Variants of a minibinder against 7,8-dihydroneopterin aldolase

The target was 7,8-dihydroneopterin aldolase: MNEDMIVLAGMVFYGFHGVDSDEQALGQRFIVDLEVHMDLEPAGRSDDIRHTVNYSRLFGTVREVVEGKSVKLLETLADRIATEILDRFPAQATRVRVKKPDPPIKGSILDYAGVEVYRRRSGSA

The starting minibinder was: SYIQEQIDDAQRRIAHYEAFKQWSEALLAKHGPDTKKGKKILKNIRDVKAEMEKYAQKIRALRAQQ

A model of the two together, with the target as the first chain:
Amino acid sequence: MNEDMIVLAGMVFYGFHGVDSDEQALGQRFIVDLEVHMDLEPAGRSDDIRHTVNYSRLFGTVREVVEGKSVKLLETLADRIATEILDRFPAQATRVRVKKPDPPIKGSILDYAGVEVYRRRSGSA
Amino acid sequence: SYIQEQIDDAQRRIAHYEAFKQWSEALLAKHGPDTKKGKKILKNIRDVKAEMEKYAQKIRALRAQQ
Repeated sequence: MNEDMIVLAGMVFYGFHGVDSDEQALGQRFIVDLEVHMDLEPAGRSDDIRHTVNYSRLFGTVREVVEGKSVKLLETLADRIATEILDRFPAQATRVRVKKPDPPIKGSILDYAGVEVYRRRSGSA
Repeated sequence: SYIQEQIDDAQRRIAHYEAFKQWSEALLAKHGPDTKKGKKILKNIRDVKAEMEKYAQKIRALRAQQ
């Protein structure tokens, strides 16, 4: 399995996900990084869009999940994004990182709190 | 066209951010700017306005390419 991937990094959304009452009531910024693991050699050698995936469709898929019904856990959000990516695109695997740059952690000094999941297409191991 | 698709995407982003901003402004009126919640709401408003401006600049650049 090669290590080729498509990368969409720093996708910014505003939403109400979280277990904290202020998160649910006031909302906050969420940042998503996405890796779509697939062989890019056919597209690179042919310059043919039919051998790759549309970046706008990838972004739209992430948007639909993040801007959809609020969830409590970032783990759930990341898992749903990964599931939709594997369902809709010919990815061998996907890595999803969901970040809260302003997490409700009193006194915290950090860039973000977040989760990262890696999911492989069934049977591709 | 591809450029027009990118403009449409950026406009949808701005619409999402505008909706969040308007919701936040209503919350600010409820809680007041000098409260703990109000200060968090104000930060949310400042951040989303900066994001909206970024996409507005992107749309201007894309239209210059047409």

All structures and outcomes here were computed rather than measured, and real binding may differ.

The first candidate, R12D, was predicted to bind better and became the baseline. Binder R12, on helix 1, had placed a positive charge beside target R63. Aspartate only grazed that arginine, and two hydrogen bonds disappeared elsewhere, so relief of repulsion was the likely benefit.

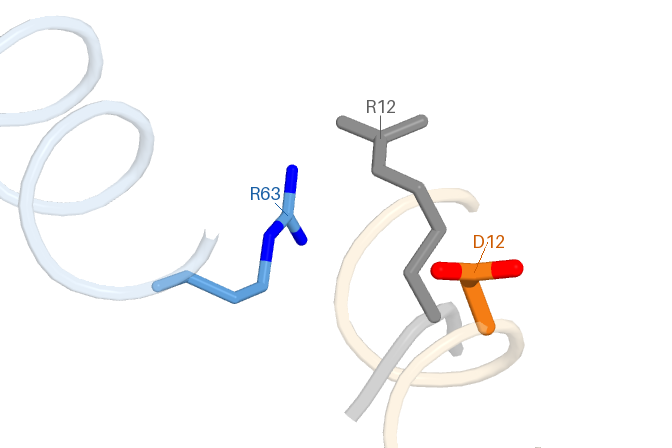
R12D beside target R63, with the old side chain gray, the new one orange and the target blue. In every panel, a dashed line is a polar contact in that particular model; the text follows the consensus of the predictions, so the two can differ.

With K37R and E51R on helix 2, the modelled interface deteriorated sharply. Binder K37 had formed a salt bridge with target D22 and touched L26, while binder E51 lay against target V12. The candidate could not be placed reliably, leaving the cause unclear.

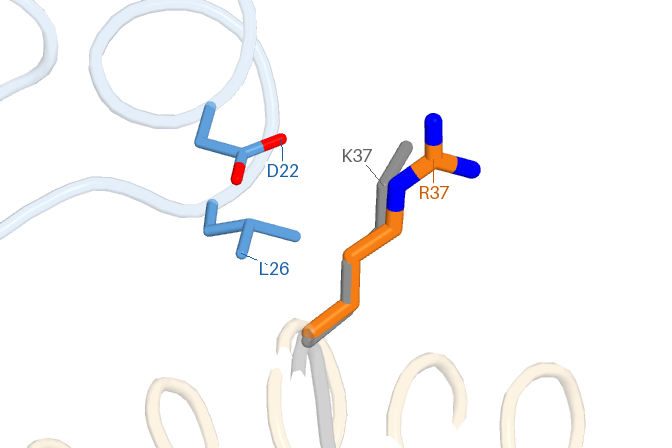
K37R overlaid on the earlier pose, with target D22 and L26.

R13N with W23F was predicted to bind far better, and both were kept. Binder R13 had paired with target E67 but also pressed against the like-charged R63. Neutral asparagine hydrogen-bonded to R63 and rested on target F59, plausibly an easier fit. The smaller ring at binder position 23 still met target F16. Neither change was tested alone.

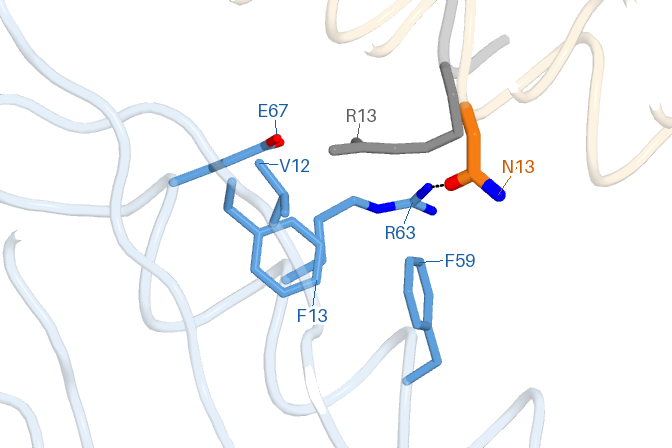
R13N among target F59, R63 and E67.

V48R plus E51D made binding much less likely, by the model. Binder V48 had nestled against target Y14, and binder E51 against target V12. No dependable pose emerged, though a long, charged arginine may have been hard to accommodate beside the tyrosine ring.

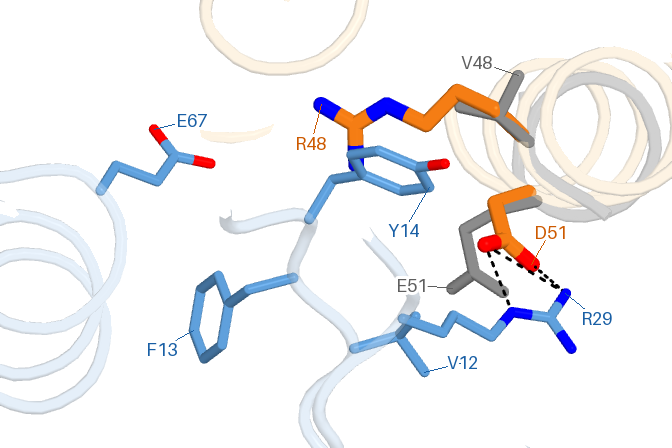
V48R and E51D with target V12, Y14 and R29.

I41V was predicted to be neutral, so the baseline stood. Valine touched target L26 as isoleucine had, suggesting that the extra carbon added little.

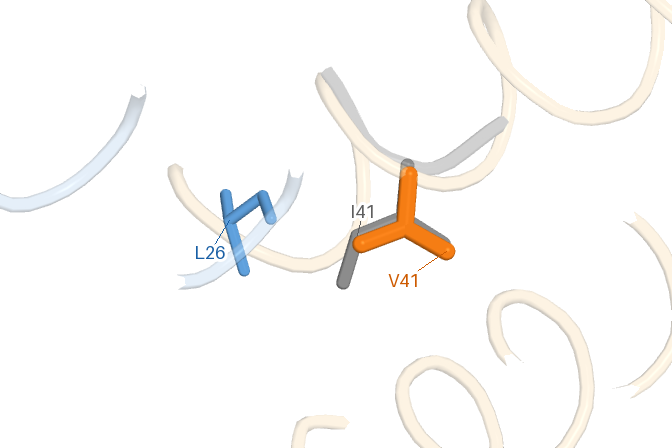
I41V next to target L26.

For F20P, predicted binding was far worse. The binder's phenylalanine had spanned target Y14, F16 and G27, whereas proline reached only Y14. Other binder residues lost contacts with target F59, Y14 and L26. Removing the broad ring probably hurt, and proline may also have strained helix 1.

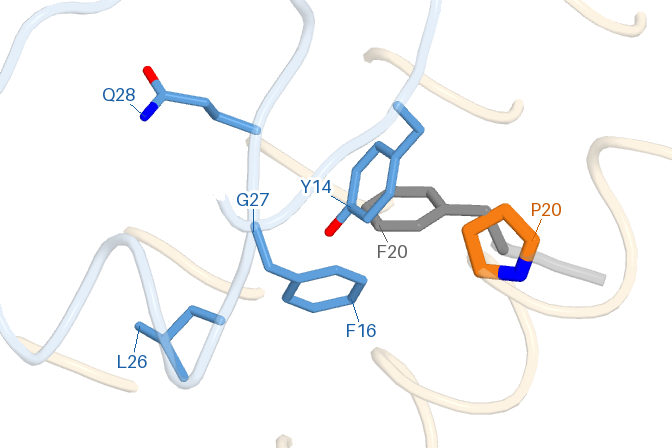
F20P with target Y14, F16 and G27.

The modelled interface improved with K40I and E51D, and both joined the baseline. Binder I40 kept the contact with target L26, a suitable nonpolar partner, and also reached D22. At position 51, the shorter acid left target V12 for a hydrogen bond to Y14 and a salt bridge with R29. Binder K43 also no longer sat near that arginine. Either change could have supplied the gain.

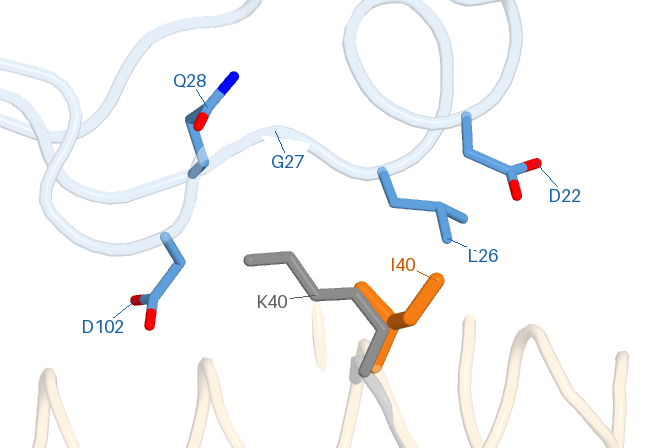
K40I near target D22 and L26.

D9T together with L27I was predicted to be deleterious. Threonine preserved the hydrogen bond to target S56 and added contact with F59, but isoleucine scarcely reached target L26, where leucine had rested. That looser nonpolar contact may have outweighed the additions, which included a salt bridge from binder K36 to target D22.

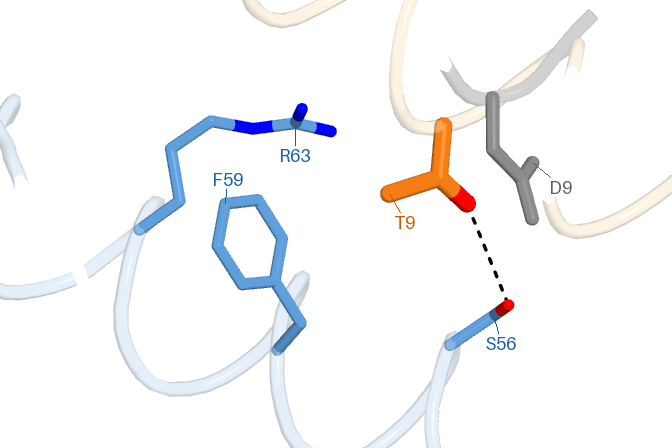
D9T with target S56, F59 and R63.

I41A left predicted binding about the same and was not adopted. Alanine had no lasting contact with target L26, but binder F23 now touched that leucine and binder K36 paired with target D22, perhaps compensating.

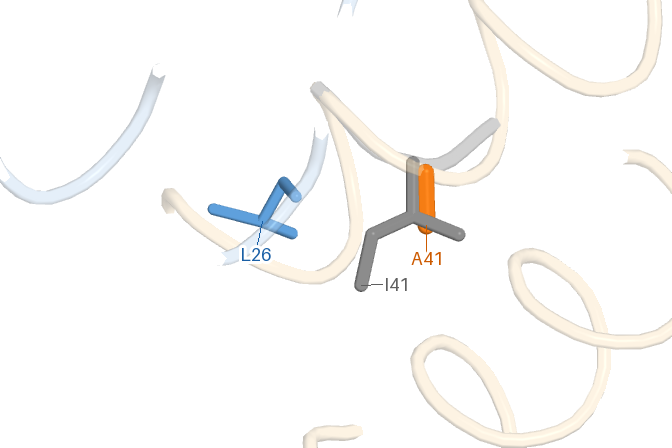
I41A beside target L26.

The candidate carrying Y17L and I41V was more likely to bind, by the model, and became the baseline. Binder Y17 had contacted target V12 and Y14 and hydrogen-bonded to the V12 backbone. Leucine retained only the Y14 contact, while binder K36 gained a salt bridge with target D22. V41 still met target L26. Since I41V alone had been neutral earlier, Y17L probably drove the gain, although the contacts did not clearly explain why.

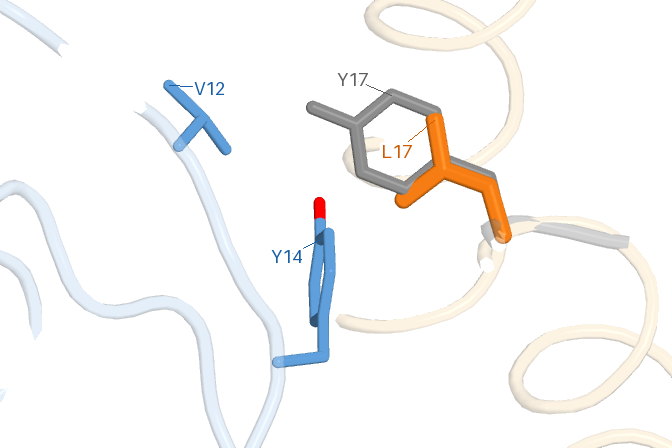
Y17L with target V12 and Y14.

D12F combined with L27V was predicted to bind worse. In this baseline, binder D12 formed a salt bridge with target R63, which phenylalanine could only lean against. Valine still reached target L26, but binder D9 and H16 lost their respective contacts with target S56 and R63. The missing charge pair was one plausible cause.

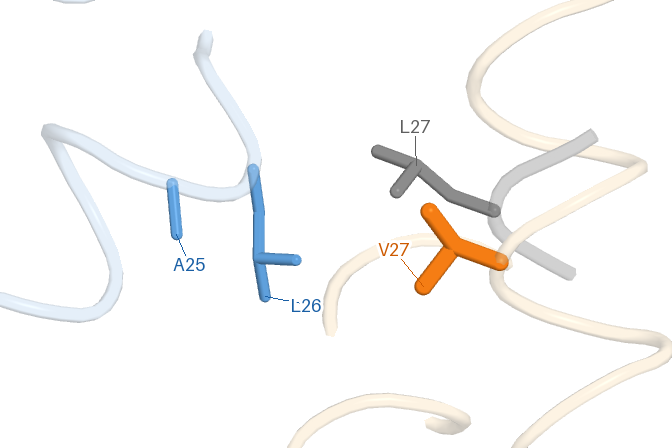
L27V near target A25 and L26.

D9S made no appreciable difference to predicted binding, and D9 stayed. Serine gave up the hydrogen bond to target S56, which therefore seemed dispensable.

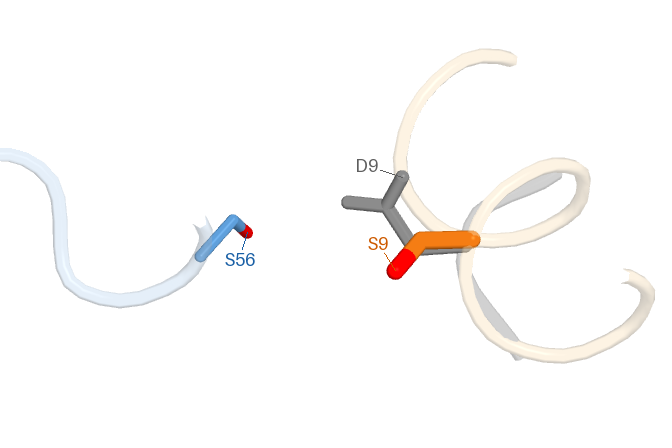
D9S beside target S56.

D12W and N44H together were predicted to be strongly deleterious. Tryptophan lay against target R63 without the salt bridge. Binder N44 had hydrogen-bonded to the backbone of both target L26 and G27, while the bulkier histidine kept only the G27 bond and touched L26 and Q28. Binder H16 also lost its hold on target R63 and E67, so the damage may have involved both helices.

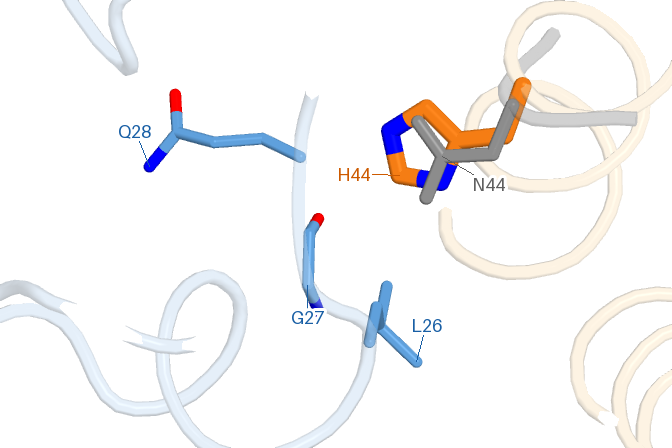
N44H with target L26, G27 and Q28.

Under F20L and D51I, the modelled interface deteriorated greatly. Leucine reached target Y14 and F16 but no longer G27. Isoleucine settled against target V12, giving up the aspartate's bonds to Y14 and R29. Binder D47 took over the pairing with R29, apparently too little to offset the losses, and binder K43 again approached that like charge.

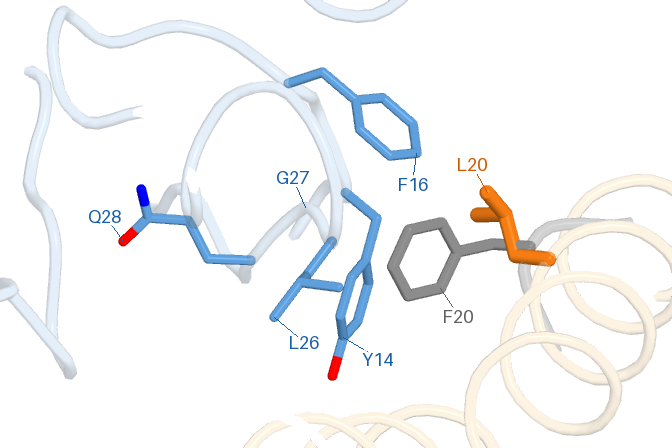
F20L among target Y14, F16 and G27.

L17D with L27I was predicted to bind far worse. The two binder leucines had covered target Y14 and L26, and neither replacement held a stable contact. The binder shifted, and its D51 parted from target R29. An acid was probably a poor substitute for a nonpolar group against the tyrosine ring, though its share was not isolated.

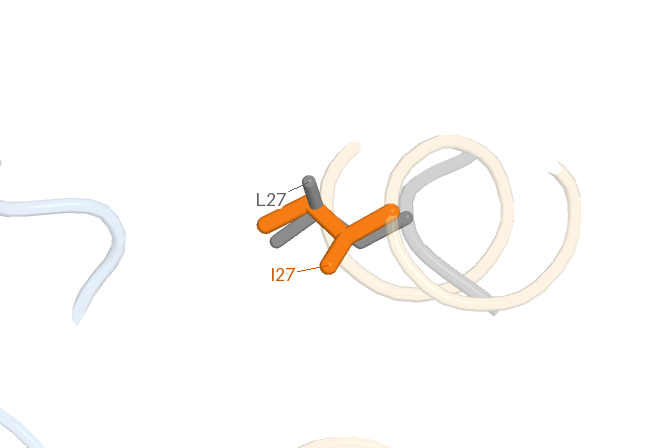
L27I, with the old binder overlaid on the new pose.

H16R and V41P lowered the modelled likelihood of binding. Arginine replaced the histidine's hydrogen bond to target E67 with a salt bridge, but brought positive charge next to R63. Proline hardly met target L26, and binder K37 and D47 lost contacts. Repulsion, distortion of helix 2, or both could have been responsible.

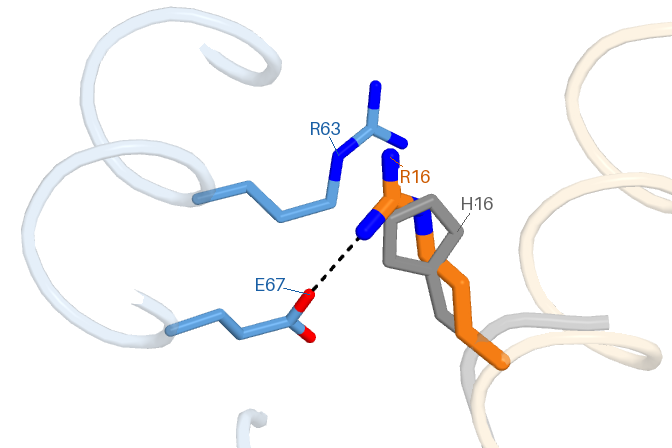
H16R with target R63 and E67.

H16Y paired with N44L was predicted to bind worse. Tyrosine hydrogen-bonded to the target Y14 backbone instead of E67, and binder D12 lost its salt bridge with target R63. Leucine touched target Y14 and Q28, but its side chain could not reproduce the asparagine's backbone bonds. The added nonpolar contact seemingly did not repay the polar losses.

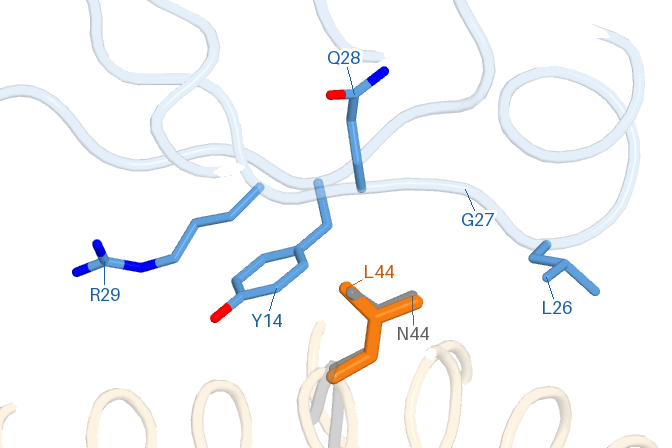
N44L near target Y14, L26, G27 and Q28.

With F20I and V48I, the candidate was much less likely to bind, by the model. Binder I48 kept the valine's contacts with target Y14, whereas binder I20 lost target F16 and G27. Binder D12 also lost its pairing with target R63. The resemblance to F20P pointed to the missing ring, without excluding a cost from V48I.

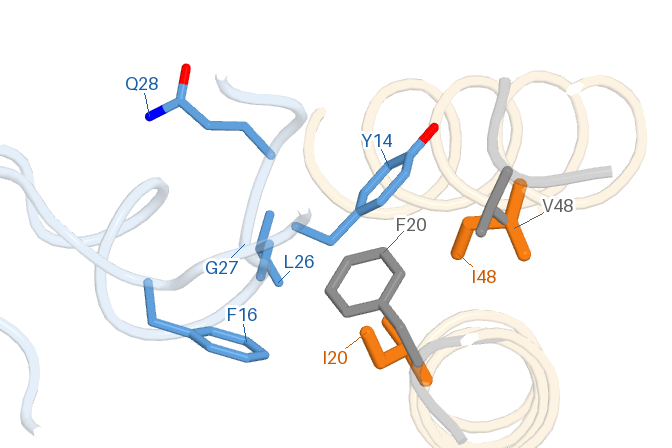
F20I and V48I with target Y14, F16 and G27.

The best candidate overall carried R12D, R13N, Y17L, W23F, K40I, I41V and E51D. It had a confidently modelled interface and was predicted to bind far better than the start.

Its sequence was: SYIQEQIDDAQDNIAHLEAFKQFSEALLAKHGPDTKKGKIVLKNIRDVKADMEKYAQKIRALRAQQ

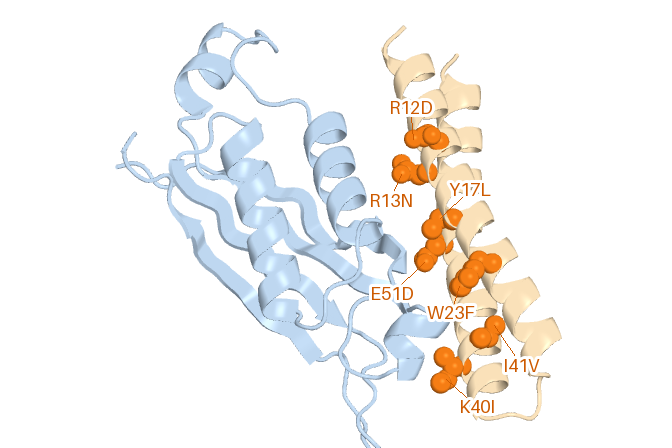
The final complex, with the target pale blue, the binder pale orange and side chains that differ from the start as orange spheres.

The predictions favored a nonpolar center over target Y14, F16 and L26. Phenylalanine at binder position 20 had the clearest support, since every candidate replacing it fared far worse. Around it sat binder L17, F23, L27, I40 and V48. Position 41 tolerated valine or alanine, and position 9 could spare its hydrogen bond.

Around that center, the model preferred matched polar groups, though mostly on evidence from paired changes. These were an acid at binder position 12 and a neutral amide at 13 facing target R63, histidine at 16 for target E67, asparagine at 44 for the target L26 and G27 backbone, and aspartate at 51 for target Y14 and R29. The predictions argued against arginine near target R63, proline within the helices, aspartate at binder position 17, arginine at 48, and β-branched replacements for binder L27.